# Reading an Interface, One Replacement at a Time: A Three-Helix Binder on an ArsR/SmtB Repressor

A single phenylalanine stands out on the face of the target studied here. It is a broad aromatic ring among methionines, leucines and isoleucines, and a binder must cover it closely. The target is an ArsR/SmtB family transcription factor from Bacillales, a family known for repressors that respond to metals. The binder is a minibinder of 84 residues folded into three helices. No molecule described here was made or assayed; the structures and the binding effects alike are computed predictions.

Target sequence: MAAELRRSLIEEDIVGMAQMFKALSDPNRMKIAYLLQQKEELCVCDVALILDSSVATASHHLRLLKQMDITKSRKEGKNVFYSLKDHHIHTLITMTLEHQKEKNCHE

Starting binder sequence: SSHREVAAVMAAYLAFIRIAERGPSPEDYDRIMRLLADILREELGDPETARRVLRRALELASPELGGESARRIAEAIRRAFSSS

Structure prediction before any mutation:
């Protein structure tokens, strides 16, 4: 009974991994993740400006990342602000950014 | 391209953390790794790349997982990519 619930939740996490991989495979969404690691929090308008995209496009990317539990949001007046979901994601992106810097130096 | 491999490492890292928090049995880890390996083989097109992604994700996750979980995942990766 408890083991069956645990296995079901684990299978949802595996499906979630596949969805997260696809969400992060988009270069613009990866760039957003890096921006949020560096700036800690951005509104949708700031993301749109930095990506040179429409607000609608930036909002779409941010919502997909939120669905995958990569980001979280809060409202402040008319603005919606996004940040990385938790410390695991922040640590992961920091580590991945460091490795990318090393690869760029050699390539 | 290269960002797809980075995305896969990130996704696998997070999966390891979330799955370990659920307290899987040794049998669960083997099933998990076979499923993750199958997904990554299909998406990355190459078994060696899939293994490298899982090993790299484990390397990054190991400090947060604790020794027992890290050992179980390492063994499960090995078994998922072993020839019979």
């Amino acid at each position: 009974m408890a083991a069956e619930l645990r296995r079901s939740l684990i299978e949802e996490d595996i499906v979630g991994m596949a969805q997260m991989f696809k969400a992060l495979s988009d270069p613009n969404r990866m760039k957003i993740a890096y921006l949020l690691q560096q700036k800690e929090e951005l509104c949708v308008c700031d993301v749109a400006l930095i990506l040179d995209s429409s607000v609608a496009t930036a909002s779409h990317h941010l919502r997909l990342l939120k669905q995958m539990d990569i980001t979280k949001s809060r409202k402040e007046g008319k603005n919606v602000f996004y940040s990385l979901k938790d410390h695991h994601i922040h640590t992961l992106i920091t580590m991945t950014l460091e490795h990318q810097k090393e690869k760029n130096c050699h390539e | 391209s290269s960002h797809r491999e980075v995305a896969a490492v990130m996704a696998a890292y997070l999966a390891f953390i979330r799955i370990a928090e659920r307290g899987p049995s040794p049998e669960d880890y083997d099933r998990i790794m076979r499923l993750l390996a199958d997904i990554l083989r299909e998406e990355l097109g190459d078994p060696e790349t899939a293994r490298r992604v899982l090993r790299r994700a484990l390397e990054l996750a190991s400090p947060e997982l604790g020794g027992e979980s890290a050992r179980r995942i390492a063994e499960a990766i090995r078994r998922a990519f072993s020839s019979s």

The phenylalanine is target Phe21. In the starting model, binder residues Arg4, Ala7, Ala8 and Ala11 from helix 1 met it, as did Glu43 and Leu44 from helix 2. Helix 1 supplied most of the interface, and helix 3 reached target residues near His88 and His99. Each step below was tried on the working design, meaning the best binder found up to that point.

## 1. Val6Phe and Glu43Gln

Val6, on helix 1, touched target Met30 and Thr96. Glu43, on helix 2, lay against target Phe21. This step replaced both.

Together, the replacements were predicted to make binding much weaker, so the working design stayed as it was. The model gave no reliable placement for the new side chains. Phenylalanine is far bulkier than valine and may not have fitted, but the pair cannot be separated.

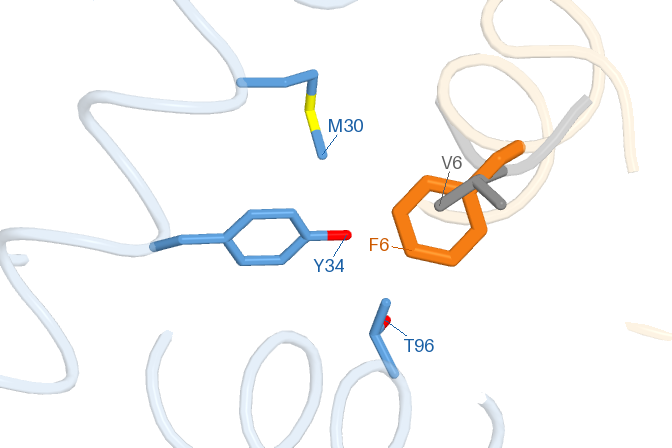
Val6Phe in the binder, with the old side chain gray, the new one orange, and target residues Met30, Tyr34 and Thr96 blue. Each close-up shows one of several predicted models, with close polar atoms joined by dashes; a bond that most other predictions lack is treated as absent in the text.

## 2. His3Phe, Ser25Asp and Glu43Tyr

His3, near the start of helix 1, used its side chain to hydrogen bond to the backbone of target Ser25, and also touched target Pro27. The binder's own Ser25, in a loop, only grazed target Arg6. Glu43 again lay on target Phe21.

Following these three replacements, predicted binding to the target was greatly reduced, and none was kept. The new contacts could not be modelled dependably. One likely factor is that phenylalanine's side chain cannot form the hydrogen bond that His3 made, though any of the three may have done the harm.

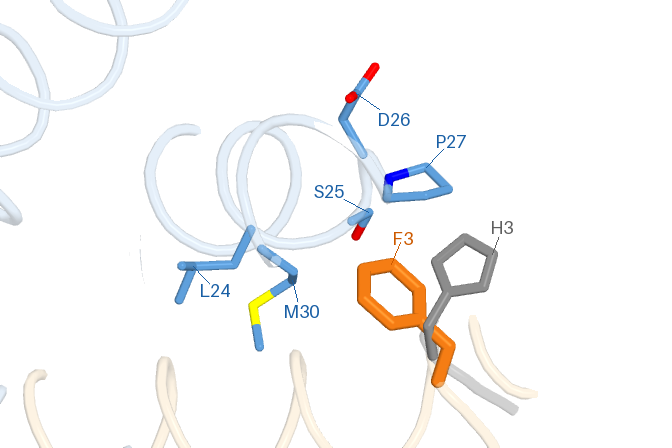
His3Phe in the binder, beside target residues Leu24, Ser25, Asp26, Pro27 and Met30.

## 3. Asp28Glu and Arg31His

Both residues sat on helix 2 and formed salt bridges, Asp28 with target Arg6 and Arg31 with target Glu11.

The pair, applied to this binder, was predicted to yield a tighter binder of the target, and both replacements entered the working design. Glu28 now bridged to target Arg6 and Arg7, while His31 had no lasting contact. Binder Leu40 gained target Met17, but Ile19 lost Ile10, and the backbone of Gly23 lost its hydrogen bond to Arg6. Glutamate keeps the negative charge on a longer side chain, which may explain the second arginine; how much each replacement contributed is unknown.

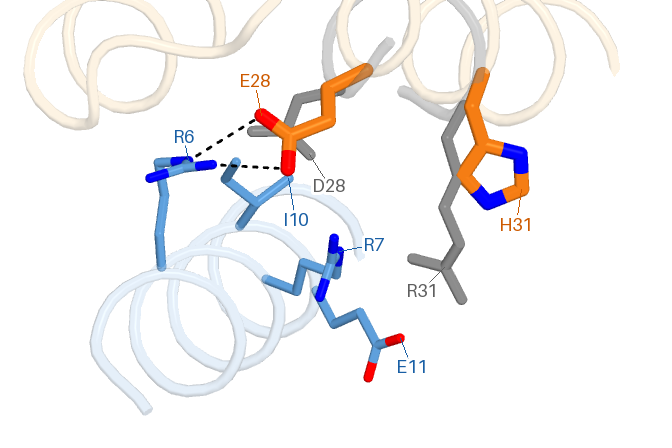
Asp28Glu and Arg31His in the binder, with target residues Arg6, Arg7, Ile10 and Glu11.

## 4. His3Tyr and Leu60Glu

His3 still held the backbone of target Ser25 and touched Pro27. Leu60, on helix 3, rested on target Met95.

The predicted binding verdict, with both replacements in the binder: worsened. The working design was left unchanged. Tyr3 touched target Ser25, Asp26 and Pro27 but no longer made the hydrogen bond, and Glu60 stayed against Met95. The lost bond and a charge placed on a nonpolar methionine are both plausible causes, and the step does not choose between them.

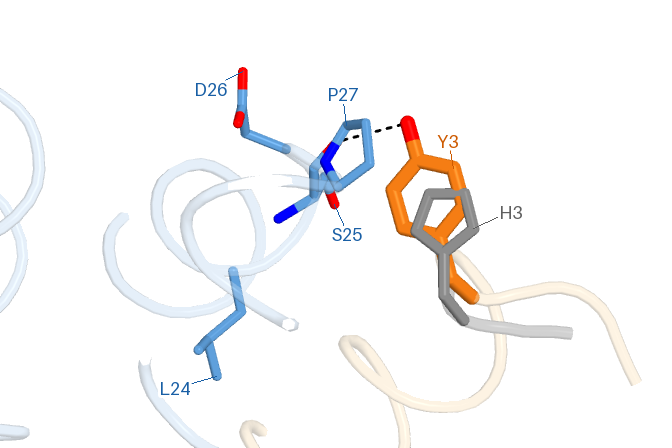
His3Tyr in the binder, facing target residues Leu24, Ser25, Asp26 and Pro27.

## 5. Val9Ile and Arg51Glu

Neither Val9, on helix 1, nor Arg51, on helix 3, had a steady contact with the target.

According to the prediction, the two replacements made the binder no better or worse at holding the target, and they were not carried forward. Ile9 and Glu51 made no steady contact either, which probably accounts for the small effect, even with a reversed charge at position 51.

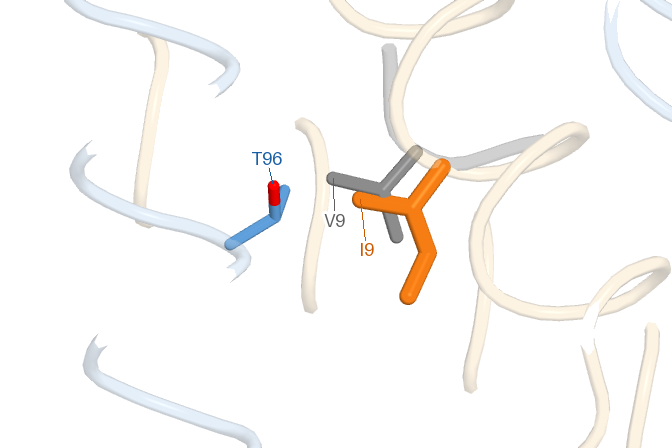
Val9Ile in the binder, with target residue Thr96.

## 6. Ala8Leu and Val9Tyr

Ala8 lay directly on target Phe21, where its small side chain let helix 1 come close. Val9, next to it, touched nothing steadily.

The predicted affinity of the double variant, set against the working design, came out far behind, and both replacements were dropped. No trustworthy arrangement of the new side chains emerged. Both are much larger than the residues they replaced, so crowding is a reasonable suspicion, but the step does not say at which position.

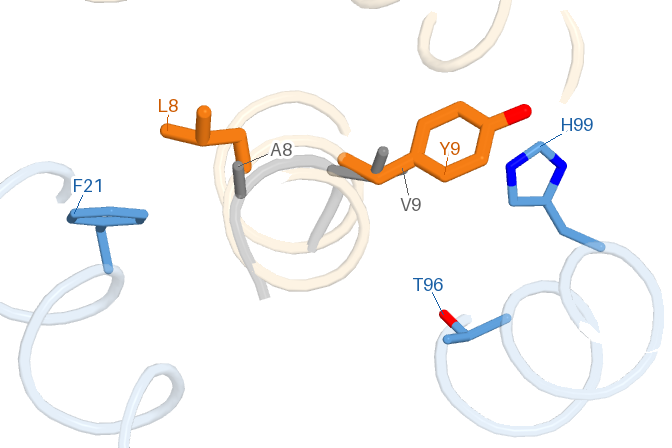
Ala8Leu and Val9Tyr in the binder, near target residues Phe21, Thr96 and His99.

## 7. Leu14Phe and Glu64His

Leu14, on helix 1, touched target Met20, Ile89 and Leu92. Glu64, on helix 3, hydrogen bonded to target His88.

The two replacements were predicted to make binding stronger, and both joined the working design. Phe14 touched the same three residues, and His64 lay against His88 without the hydrogen bond. Binder Leu60 gained target Leu92, while Arg56 lost its hydrogen bond to His99. A larger nonpolar ring may suit the oily patch around position 14, though His64 could share the credit.

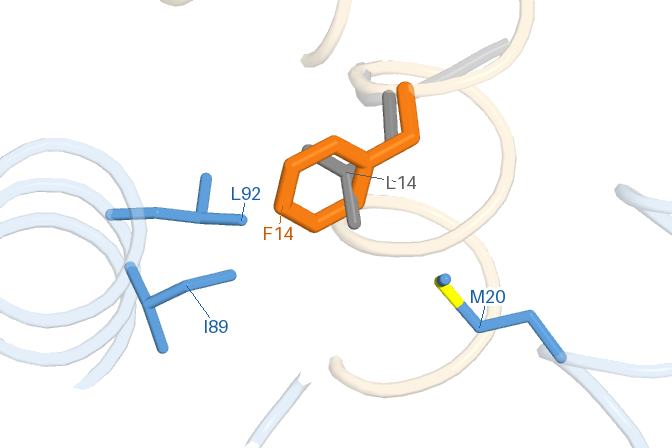
Leu14Phe in the binder, with target residues Met20, Ile89 and Leu92.

## 8. Ala8Pro, Arg22Ile and Leu60Ile

Ala8 covered target Phe21. Arg22, on helix 1, touched target Arg6, Leu9 and Ile10 and formed a salt bridge with Asp13. Leu60 touched target Leu92 and Met95.

Following these replacements, predicted binding was greatly reduced, and the working design stood. The model could not place the new residues with confidence. Proline tends to disrupt a helix, and position 8 lies within one, so it is a natural suspect, though not an isolated one.

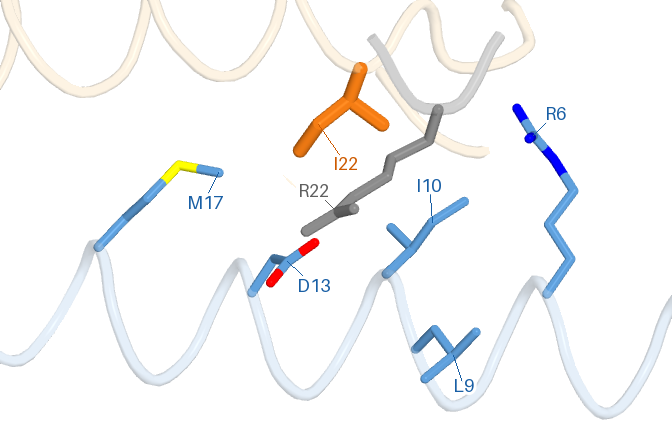
Arg22Ile in the binder, among target residues Arg6, Leu9, Ile10, Asp13 and Met17.

## 9. Arg4Glu and Phe14Val

Arg4, on helix 1, touched target Phe21. Phe14 covered target Met20, Ile89 and Leu92.

This pair, applied to the binder, was predicted to yield one equivalent to the working design, which was retained. Glu4 still touched Phe21, but the smaller Val14 kept only Met20, and Leu60 lost Leu92. In exchange, binder Met10 gained target Thr96 and Arg18 gained a salt bridge with target Asp69. These gains may have offset the losses.

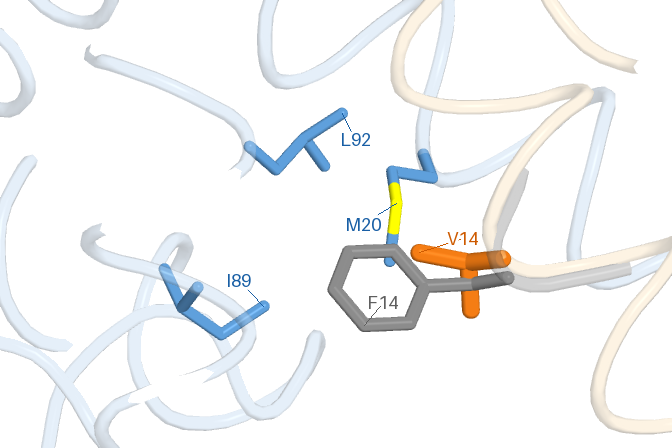
Phe14Val in the binder, with target residues Met20, Ile89 and Leu92.

## 10. Ala12Leu and Arg22Ile

Ala12, on helix 1, only brushed target Met17. Arg22 had the contacts described above, including its salt bridge with target Asp13.

Binding verdict, by prediction, for this pair: steady. Neither replacement was adopted. Leu12 now made firm contact with Met17, and Ile22 kept Arg6, Leu9 and Ile10 but not the salt bridge. Binder Arg4 lost target Phe21, and Leu36 and Leu40 lost Met17. The added nonpolar contact may have balanced the lost charge pairing, which would hide a cost at position 22.

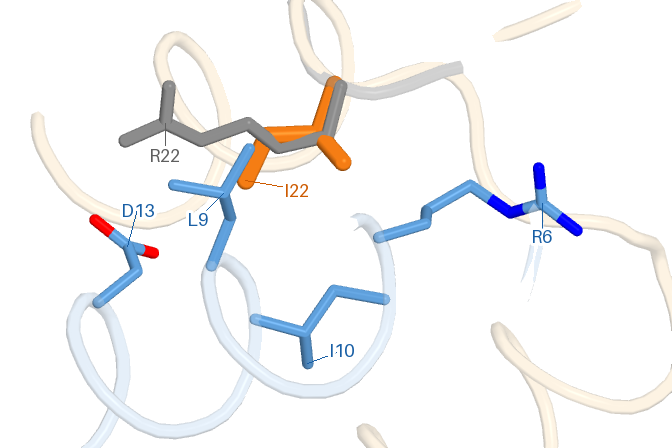
Arg22Ile in the binder, with target residues Arg6, Leu9, Ile10 and Asp13.

## 11. Val6Ala, Leu36Met and Val53Ala

Val6 now touched only target Met30. Leu36, on helix 2, met target Ile14 and Met17. Val53, on helix 3, had no steady contact.

According to the prediction, the three replacements made the binder better at holding the target, and all were carried forward. Ala6 merely skimmed Met30, Tyr34, Thr96 and Gln100; Met36 kept both of its contacts, and Ala53 made none. Elsewhere, Met10 gained Thr96, and Tyr13 gained contact and a hydrogen bond with His88, while Glu28 lost Arg7 and Leu60 lost Leu92. The smaller Ala6 may have let its neighbors settle closer, but the step does not isolate it.

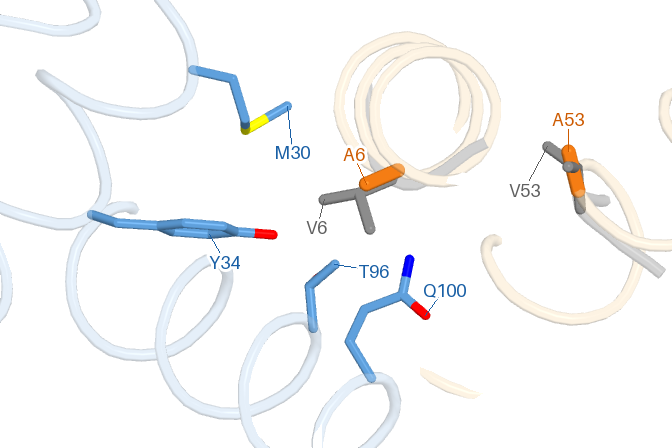
Val6Ala and Val53Ala in the binder, with target residues Met30, Tyr34, Thr96 and Gln100.

## 12. Ala8Lys and Phe14Tyr

Ala8 lay on target Phe21. Phe14 now touched target His88 as well as Met20, Ile89 and Leu92.

The predicted affinity of this variant, set against the working design, came out far behind, and neither replacement was kept. Again the new side chains had no dependable placement. A long, charged lysine seems ill suited to the close approach at Phe21, though the hydroxyl added at position 14 may also have mattered.

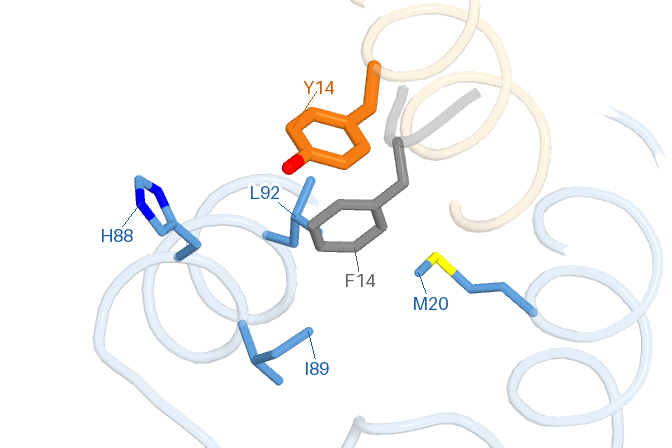
Phe14Tyr in the binder, with target residues Met20, His88, Ile89 and Leu92.

## 13. Ala11Ser and Ile19Leu

Ala11, on helix 1, touched target Met17, Met20 and Phe21. Ile19, farther along, touched target Asp13.

The pair was predicted to make binding weaker, and the working design was kept. Ser11 retained all three contacts, while Leu19 only grazed Asp13. Arg22 shifted onto Asp13 and off Arg6 and Ile10, both of which Glu28 now touched. A polar hydroxyl among nonpolar side chains is one possible cost.

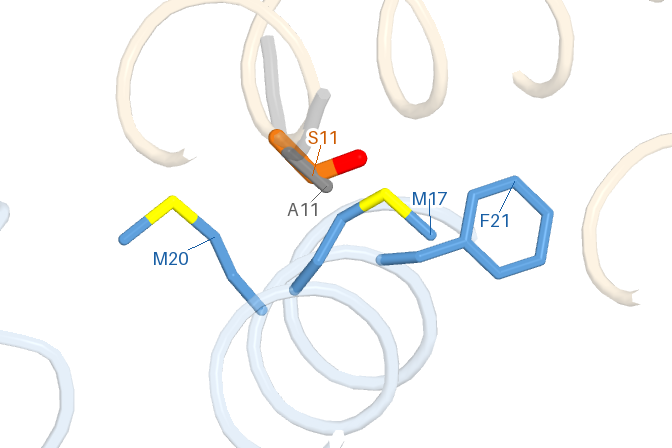
Ala11Ser in the binder, with target residues Met17, Met20 and Phe21.

## 14. Ala8Ser and Arg18Met

Ala8 lay on target Phe21, and Arg18, on helix 1, touched target Asp13.

Following these replacements, predicted binding was greatly reduced, so both were set aside. Yet Ser8 still touched Phe21 and Met18 still touched Asp13. Methionine lacks the positive charge that suits an aspartate, but the contacts do not explain so large a drop.

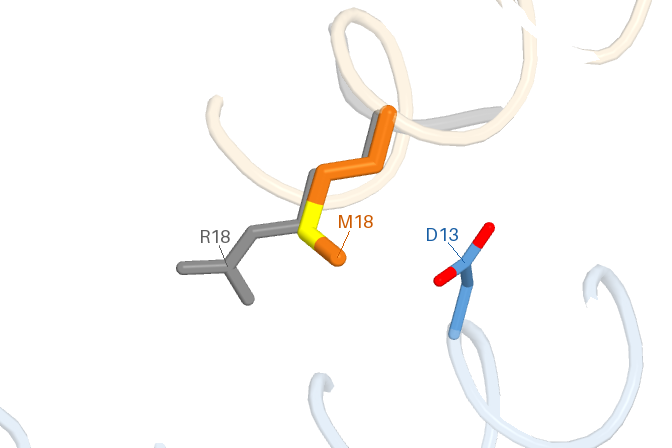
Arg18Met in the binder, with target residue Asp13.

## 15. Phe14Leu and His64Asp

Phe14 covered target Met20, His88, Ile89 and Leu92, and His64 touched His88.

This pair, applied to the binder, was predicted to yield a looser binder of the target, and it was not adopted. Leu14 kept only Met20, and Asp64 had no steady contact. Tyr13 lost both its contact and its hydrogen bond with His88, and Ala7 lost target Ser25. Leucine's smaller side chain probably covers less of this patch, but Asp64 may share the blame.

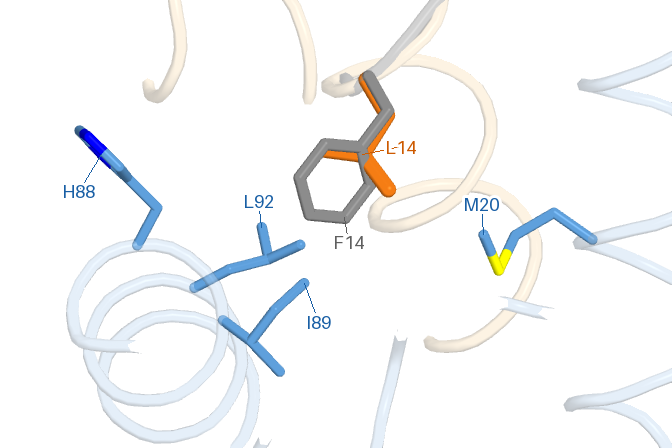
Phe14Leu in the binder, with target residues Met20, His88, Ile89 and Leu92.

## 16. Tyr13Arg and Arg56His

Tyr13, on helix 1, touched target His88 and Leu92 and hydrogen bonded to His88. Arg56, on helix 3, touched target His99.

The predicted binding verdict for the pair: worsened. The working design remained in place. Arg13 kept Leu92 but lost His88, His56 made no steady contact, and His64 also lost His88. Losing the tyrosine's hydrogen bond is a likely part of the cost.

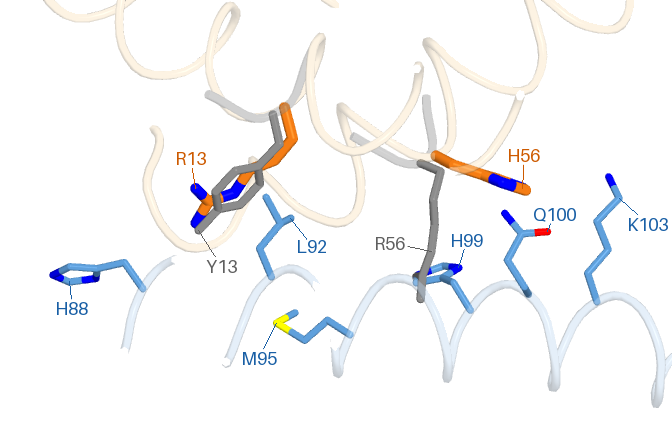
Tyr13Arg and Arg56His in the binder, with target residues His88, Leu92, Met95, His99, Gln100 and Lys103.

## The Final Design

The best design overall was the one reached at step 11. It carried Val6Ala, Leu14Phe, Asp28Glu, Arg31His, Leu36Met, Val53Ala and Glu64His, and was predicted to bind far more strongly than the starting binder.

Final binder sequence: SSHREAAAVMAAYFAFIRIAERGPSPEEYDHIMRLMADILREELGDPETARRALRRALELASPHLGGESARRIAEAIRRAFSSS

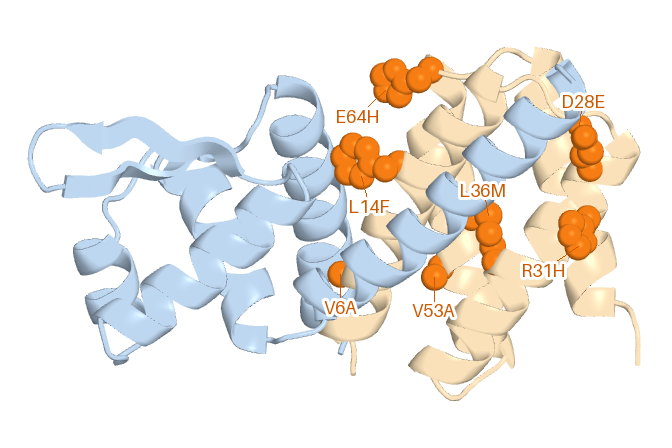
The whole final complex, with the target pale blue, the binder pale orange, and the side chains that differ from the start shown as orange spheres.

## What This Target Wants from a Binder

The predictions favor a helix that lies close over target Phe21, with small residues facing it. Alanine at binder position 8 is the most consistent lesson: leucine, proline, lysine and serine each appeared in a variant that fell far behind, though always with a partner. Alanine also looks preferable to serine at position 11. At position 6, the small alanine came with a gain and the bulky phenylalanine with a large loss.

Around target Met20, Ile89 and Leu92, the predictions favor a large nonpolar side chain at position 14. Phenylalanine served best, although valine once broke even alongside other changes. Nearby, tyrosine at position 13 and histidine at position 64 suit target His88.

At the edges, polar and charged partners matter more. Histidine at position 3 can hold the backbone of target Ser25, and variants with phenylalanine or tyrosine there did worse. Glutamate at position 28 answers target Arg6. Arginine at position 22 pairs with Asp13, though isoleucine was tolerated once, beside a new leucine.

The things to avoid, on this evidence, are bulk, charge or a helix breaker against Phe21, and a charge on Met95. Positions without steady contact, such as 9 and 51, offered little to gain. Because every step combined replacements, these remain modelled tendencies, not proven rules.